The target is a DUF1822 domain-containing protein from Oscillatoriales.

Target sequence: MATFARSGARSGDNEDITPGISRGRTIDLGIQLAGNSVALIVHFTQESENKRNILLQVHPGGGKTYLPPDVELIVFDDTGGVFLEARSRSADNWIQLEFRGEPGERFSVKVALGDASIVEDFVI

Starting minibinder: EEERLTLPFELPNPSNSRYRFVVEAEAFSLGRRRRFRISYSVEDGKLIARVVVYEDDDFYASAVFSSDDPEELYEAFQEALERFLRYFRR

Predicted starting complex, target first:
């Protein structure tokens, strides 16, 4: 259970406040792949009652300007099929994938470099 | 060999220092209209390549790359765009 509203008082969830409708959650995962450091950022935003936006970014870690080349960011749908993917090159600062889904749907995110990879499972 | 959805135009190569463009294409899949908005821009001194897919005028998915090398960006974006079009072709 990870909610980003827990650090604040309950005032951030007050339904009497007019436009606090656009709430986001951000997950920042530091990943080590074959001696390379990258960060996976997963950001969820509520778009409507039945629609959430998912934004995924991969950034270089360790204060570096560029991603290692050939880092792969892959999204799998709930059947295990590839839905979206992107691959870095040597001068890329970051790569990003974005999509929408309904609350309760599942997806997985793979970040890979060569034979090294990590897979994270999420519920929308 | 699988037939790819192709754009009705050639993508400009961002190696040209004056590019800024937006290009749109449409396709139909399963009776739904899909629009692809493809752009290159400069943001905070970096080249940004973006493809956005809309389905029936609603946002569906996007991929974005930020790079300091226009030739590498062009190659990476071409690969990603081809995969995007493959996933959403008719």
């Amino acid at each position: 259970m990870a909610t980003f509203a827990r650090s604040g008082a309950r005032s951030g969830d007050n339904e009497d406040i007019t436009p606090g409708i656009s709430r986001g959650r951000t997950i920042d995962l530091g990943i080590q792949l074959a001696g390379n450091s990258v960060a996976l950022i997963v950001h969820f935003t509520q778009e409507s009652e039945n629609k959430r936006n998912i934004l995924l970014q991969v950034h270089p870690g360790g204060g570096k300007t560029y991603l290692p080349p050939d880092v792969e960011l892959i999204v799998f749908d709930d059947t295990g099929g590839v839905f979206l993917e992107a691959r870095s090159r040597s001068a890329d600062n970051w790569i990003q994938l974005e999509f929408r889904g309904e609350p309760g749907e599942r997806f997985s995110v793979k970040v890979a470099l060569g034979d090294a990879s990590i897979v994270e499972d999420f519920v929308i | 060999e699988e037939e790819r959805l192709t754009l009705p135009f050639e993508l400009p190569n961002p190696s040209n220092s004056r590019y800024r463009f937006v290009v749109e294409a449409e396709a139909f899949s399963l009776g739904r209209r899909r629009r692809f908005r493809i752009s290159y821009s400069v943001e905070d001194g970096k080249l940004i390549a973006r493809v956005v897919v809309y389905e029936d005028d609603d946002f569906y998915a996007s991929a974005v790359f930020s790079s300091d090398d226009p030739e590498e960006l062009y190659e990476a974006f071409q690969e990603a765009l081809e995969r995007f079009l493959r996933y959403f072709r008719r």

All structures and effects of edits described here were computed, not measured.

Binding-wise, the Glu72Val variant was predicted to be severely impaired. Glu72, on the binder's helix, had rested against target Arg89 and Ser90 and hydrogen-bonded to Ser90 and Ala91. Valine's side chain cannot make those bonds, which may be why the variant could not be placed reliably.

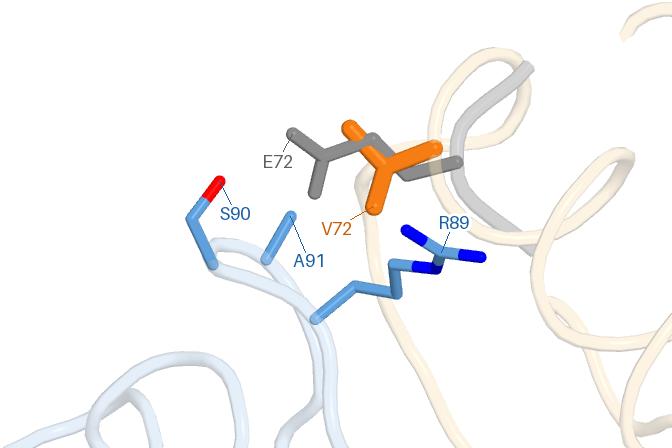
Glu72Val overlaid on the earlier pose beside target Arg89, Ser90 and Ala91, with the old side chain gray, the new one orange and target residues blue. These views use one predicted model apiece and draw its polar contacts as dashes; the text goes by what most predictions agree on, which may be fewer bonds.

Val64Ser seemed to enhance predicted affinity and gave the new working design. On the binder's fourth strand, serine kept the backbone pairing with target Gln96 and the contact with Trp94. Elsewhere, binder Arg50 gained a salt bridge to target Glu98, binder Tyr60 a backbone bond to Arg100, and binder Phe88 a contact with Leu84. Perhaps the smaller residue let the strands settle together.

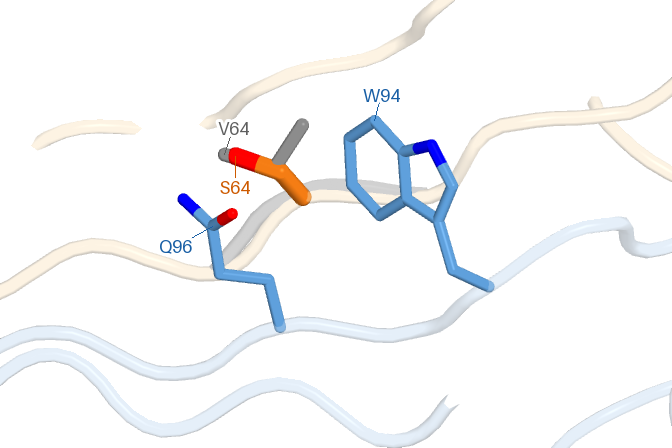
Val64Ser with target Trp94 and Gln96.

As a variant of the working design, Glu72Asp was modelled as a weaker binder. Aspartate still reached target Arg89 and Ser90, but the bonds to the Ser90 and Ala91 backbone disappeared and the pose shifted. With charge conserved, glutamate's extra length appeared to matter.

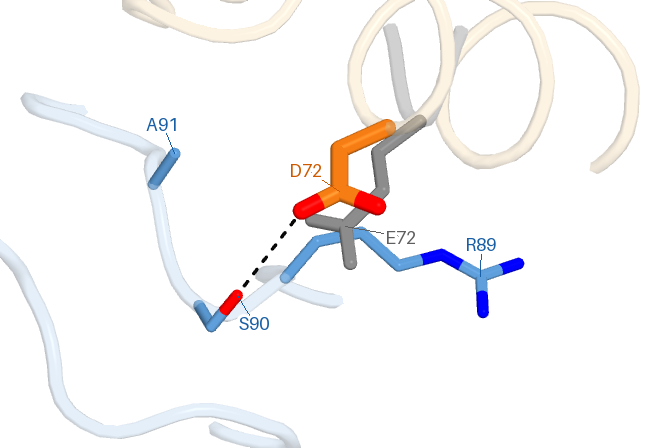
Glu72Asp with target Arg89, Ser90 and Ala91, the old binder overlaid on the new pose.

Against the working design, Arg50His+Phe59Glu was predicted to give a much poorer binder. His50, on the third strand, lost the bridge to target Glu98. On the fourth, Phe59 had lain across target Glu98, Phe99 and Arg100, whereas glutamate held on to Arg100 and brought a negative charge near Glu98. Lost aromatic packing was a plausible cause, though neither edit was tested alone.

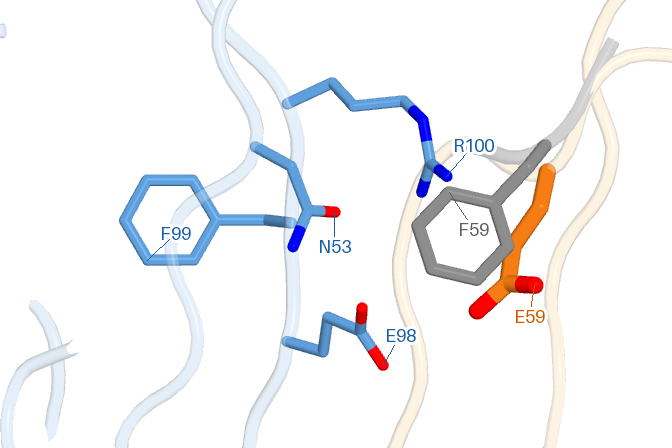
Phe59Glu with target Asn53, Glu98, Phe99 and Arg100.

For Lys46Glu+Glu75Gln, computed binding was impaired. Binder position 46, on the third strand, traded packing against target Asn93 for a hydrogen bond to Trp94, while helix position 75 only grazed target Arg89 before and after. The trade may have been a poor one, but the two effects could not be separated.

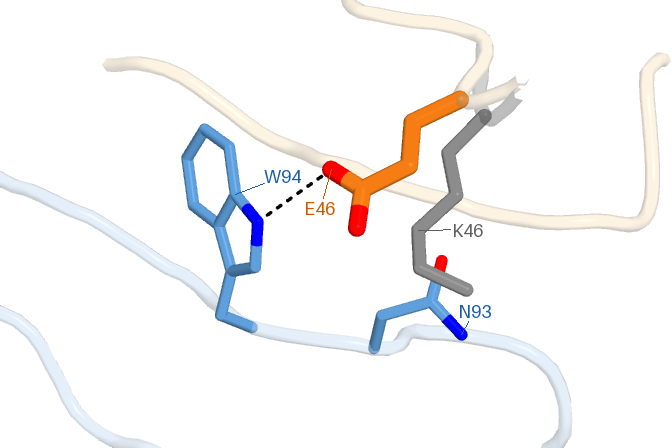
Lys46Glu with target Asn93 and Trp94.

Phe59Trp+Ser67Tyr seemed to diminish predicted affinity sharply, leaving no trustworthy pose. At opposite ends of the binder's fourth strand, Phe59 had covered target Glu98 through Arg100, and Ser67 had hydrogen-bonded to target Ala91 and Asn93. Either larger ring might have been too bulky.

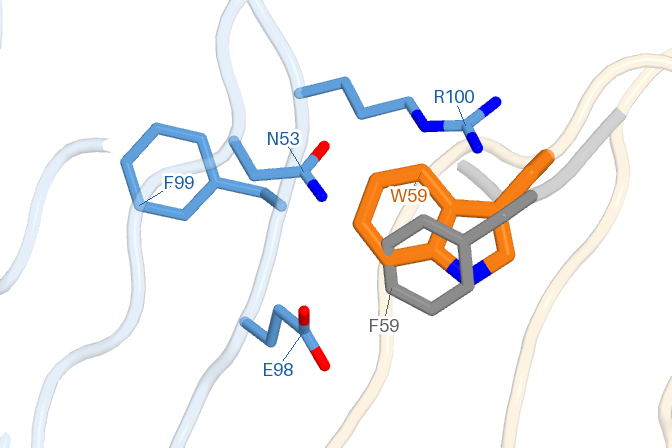
Phe59Trp with target Asn53, Glu98, Phe99 and Arg100.

Leu81Ala+Phe88Met was expected to bind more weakly than the working design. In the binder's helix, Phe88 had leaned on target Phe83 and Leu84, and methionine did not maintain those contacts. Binder Tyr60 also lost its backbone bond to target Arg100. Position 81 had no lasting target contact, though trimming it could have loosened the binder's own packing.

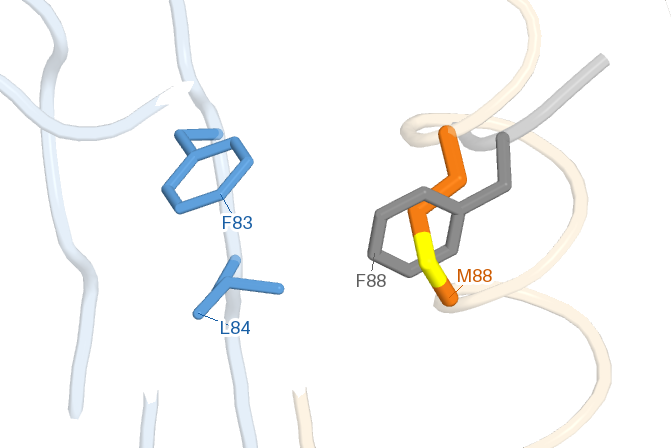
Phe88Met with target Phe83 and Leu84.

Lys46Arg+Ala76Ser was predicted to make a better binder, and both edits were carried forward. Arg46 stayed against target Asn93, and Ser76, on the helix, against target Arg89, while binder Ser66 gained packing with Asn93. Arginine preserved the positive charge and serine offered a small polar partner for Arg89, but neither could be credited alone.

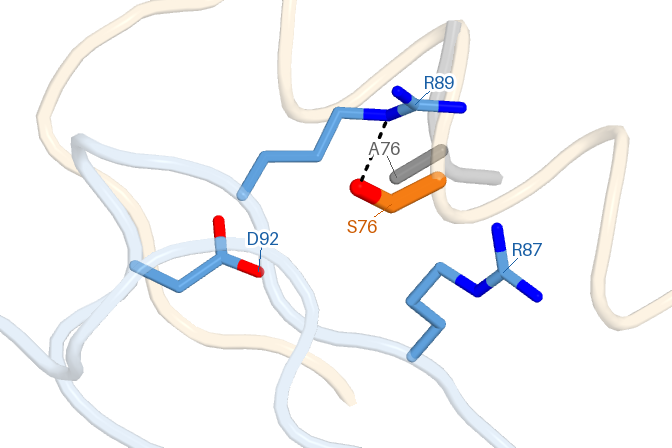
Ala76Ser with target Arg87, Arg89 and Asp92.

In the Ser76Trp variant, modelled binding was badly impaired. Serine had sat against target Arg89, which tryptophan hardly reached, and the binder's fourth strand lost packing contacts with target Ala86, Trp94 and Phe99. Since both alanine and serine had fitted, the indole was probably too large.

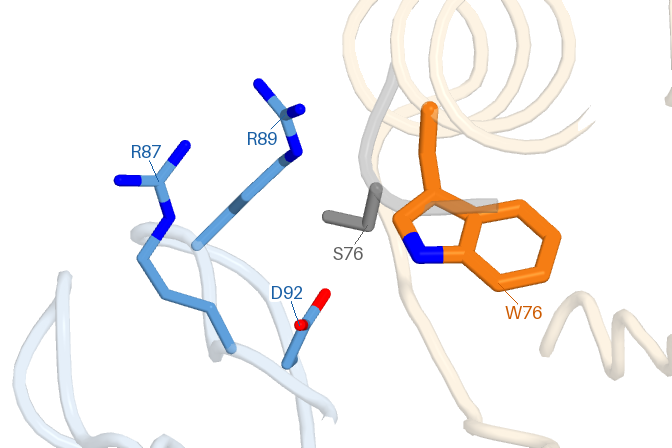
Ser76Trp with target Arg87, Arg89 and Asp92.

Arg50Glu+Phe77Ala appeared to raise computed affinity, and both edits entered the working design. Binder position 50 exchanged its salt bridge with target Glu98 for a like-charge pairing, and helix position 77 had no stable target contact either way, so the local contacts did not explain the gain. Elsewhere, binder Glu75 formed a salt bridge with target Arg89 and binder Ser64 packed against Gln96, suggesting an indirect effect.

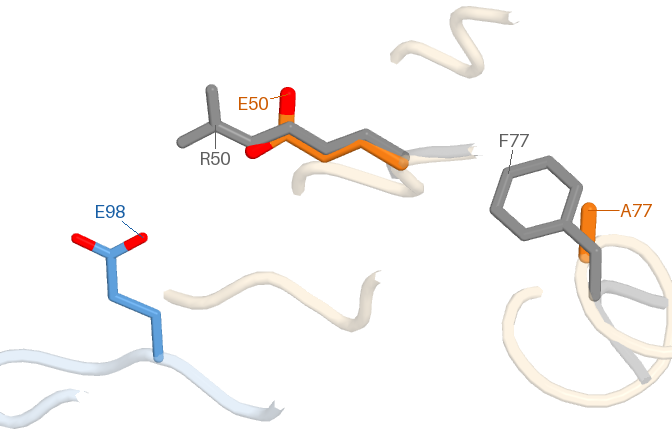
Arg50Glu+Phe77Ala with target Glu98.

As a variant of the working design, Glu75Tyr+Glu79Gln was modelled as about equally effective and was not kept. Both helix glutamates had formed salt bridges with target Arg89, and Glu79 with Arg87 too, while their replacements merely brushed Arg89. Surface salt bridges often contribute little because water competes for the charges, which may have applied here.

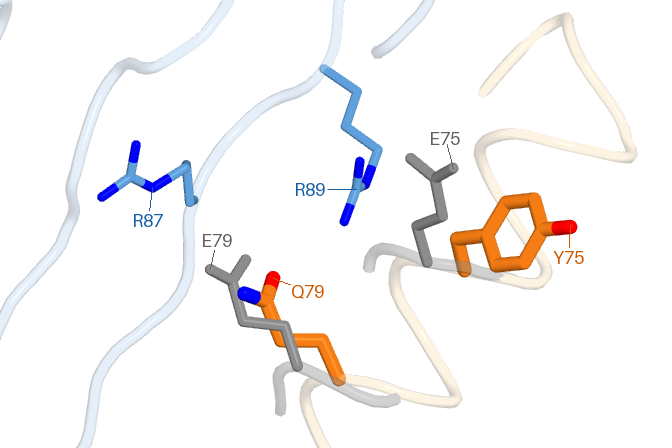
Glu75Tyr+Glu79Gln with target Arg87 and Arg89.

Ser39Ala+Ile48Leu was predicted to leave binding much as it was, and the working design stood. Binder position 39, on the second strand, had no persistent contact with the target. On the third strand, leucine met target Trp94 as isoleucine had, so either aliphatic shape apparently suited that ring.

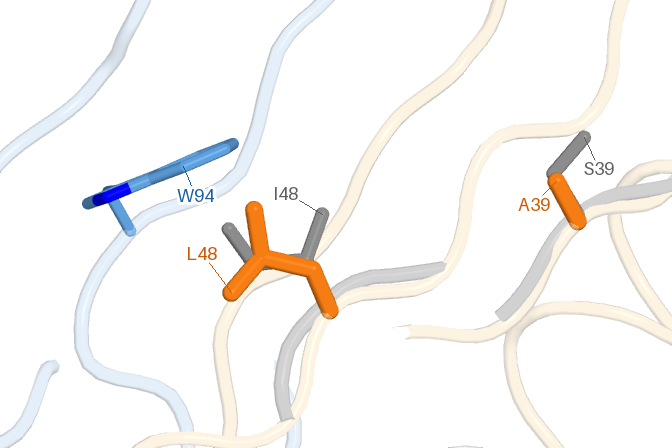
Ser39Ala+Ile48Leu with target Trp94.

Binding-wise, Ile48Leu+Arg83Glu was essentially unchanged in the prediction and was set aside. Leu48 again touched target Trp94. On the binder's helix, Arg83 had formed a salt bridge with target Glu85 while sitting near the positive Arg87. Glutamate still packed against Glu85, now with matching charge, so relief of one repulsion may have partly offset the cost.

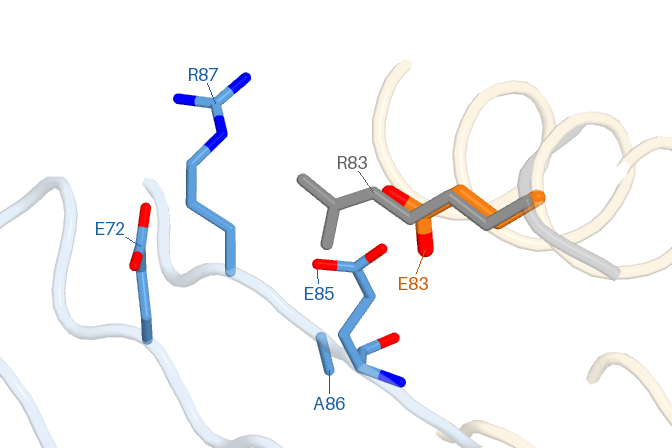
Arg83Glu with the target's Glu72, Glu85, Ala86 and Arg87.

Tyr40Phe+Phe65Tyr seemed to leave predicted affinity intact and was not adopted. Binder position 40 made no regular target contact. On the fourth strand, tyrosine preserved phenylalanine's packing against target Ala86 and Ile95, suggesting room for the hydroxyl. Binder Arg83 gained a bond to the target Glu85 backbone without evident benefit.

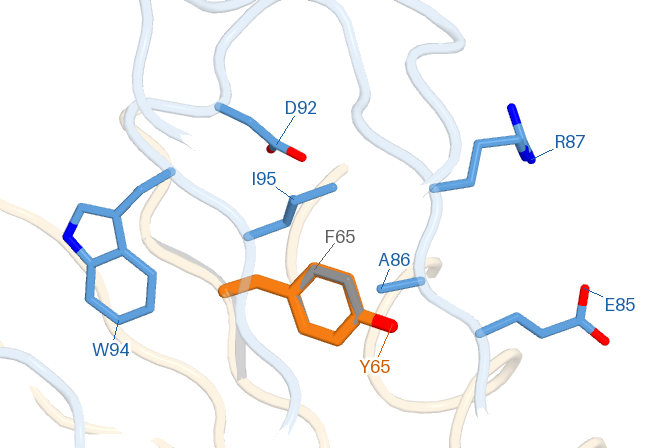
Phe65Tyr amid target Glu85, Ala86, Arg87, Asp92, Trp94 and Ile95.

Ser39Ala+Tyr60Gln was expected to bind about as well as the working design, which stayed in place. On the binder's fourth strand, Tyr60 had rested against target Phe83, while glutamine only skimmed Glu98, Phe99 and Arg100. Binder Tyr87 picked up target Leu84, possibly compensating, and Ala39 added no contact.

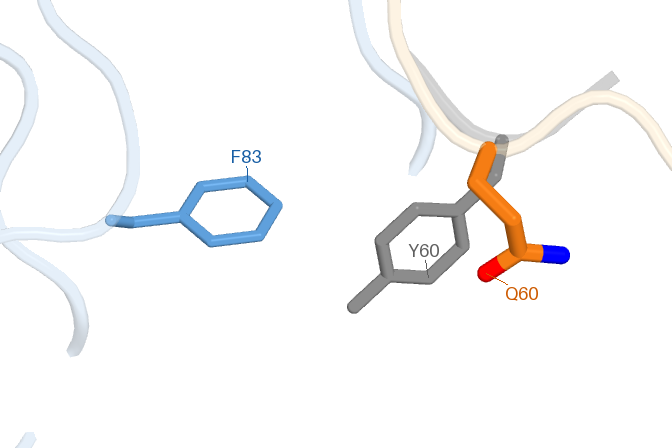
Tyr60Gln with target Phe83.

Against the working design, Ile48Leu+Ala61Leu was predicted to make little difference and was dropped. Leu48 retained target Trp94. On the fourth strand, Ala61 had touched target Leu84, and leucine reached Phe83 and Phe99 as well. However, binder Phe59 lost Phe99 and binder Tyr60 lost Phe83, so the packing seemed merely redistributed.

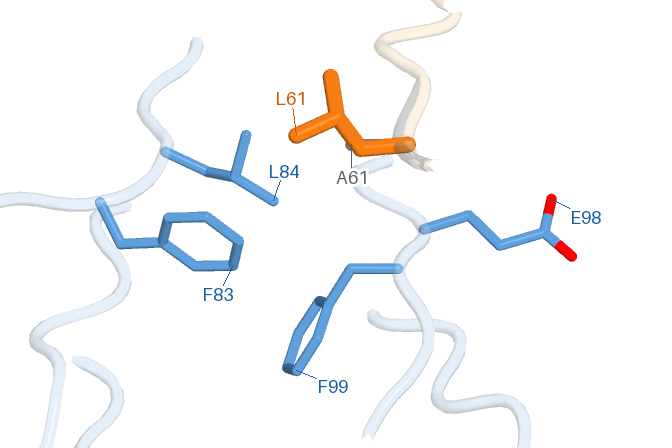
Ala61Leu with target Phe83, Leu84, Glu98 and Phe99.

With Ser39Ala alone, computed binding was about the same, and the edit was not retained. Neither side chain engaged the target consistently, so removing the hydroxyl presumably cost the interface nothing.

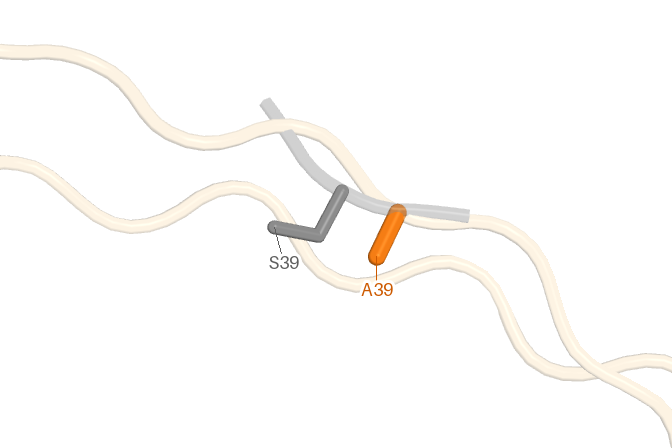
Ser39Ala, with the old binder overlaid on the new pose and no target residue near enough to draw.

Ser39Ala+Glu55Ile seemed to leave modelled affinity intact and was not taken up. Position 55, on the binder's third strand, lacked a stable target contact before and after, as did position 39, which probably explained why losing a charge mattered so little.

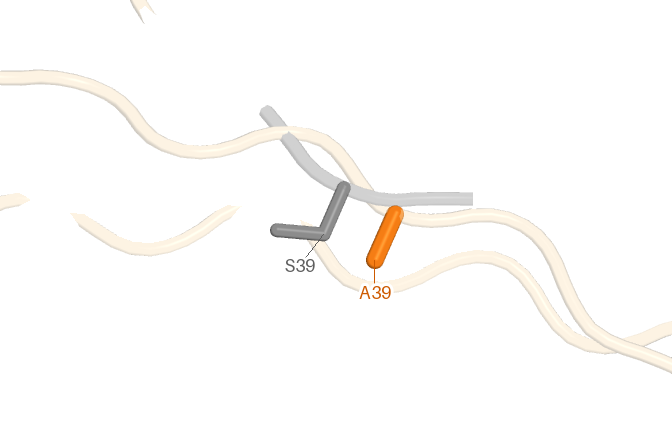
Ser39Ala in the double variant, with the old binder overlaid on the new pose and no target residue in range.

The best design overall carried Lys46Arg+Arg50Glu+Val64Ser+Ala76Ser+Phe77Ala. It was predicted to bind far better than the starting minibinder, with a confidently modelled interface.

Final sequence: EEERLTLPFELPNPSNSRYRFVVEAEAFSLGRRRRFRISYSVEDGRLIAEVVVYEDDDFYASASFSSDDPEELYESAQEALERFLRYFRR

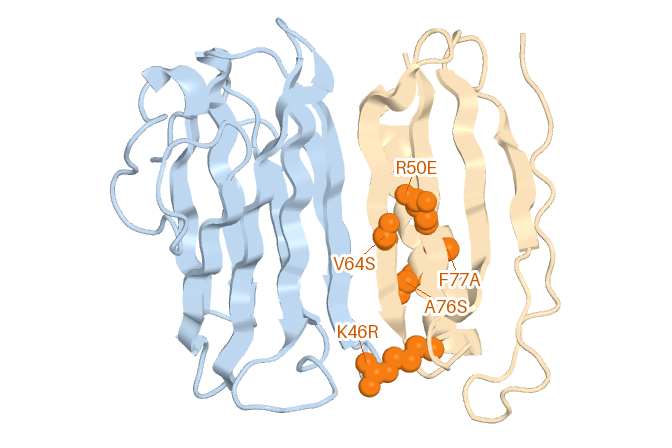
The final complex, with the target pale blue, the binder pale orange and side chains that differ from the start as orange spheres.

Taken together, the predictions favored a binder that paired its fourth strand, through the backbone of Ser62, Ser64 and Ser66, with the target strand from Asn93 to Glu98. Serine was preferred to valine at binder position 64. Hydrophobic groups flanked that pairing: isoleucine or leucine at 48 against target Trp94, phenylalanine or tyrosine at 65 against target Ala86 and Ile95, and phenylalanine at 59 across target Glu98 to Arg100. On the helix, the clearest preferences were glutamate at 72, long enough to bond to the backbone of target Ser90 and Ala91, and a small residue at 76 beside target Arg89. Binder Arg46 with Ser76, and Glu50 with Ala77, were favored as pairs.

The predictions argued against shortening binder Glu72, making it hydrophobic, or putting bulk at 76. Less certainly, because the edits came in pairs, they disfavored replacing binder Phe59 or Phe88, enlarging Ser67, or making position 46 acidic. The salt bridges from binder positions 50, 75, 79 and 83 appeared dispensable, and the edits tried at 39, 40, 55, 60 and 61 offered no clear predicted gain.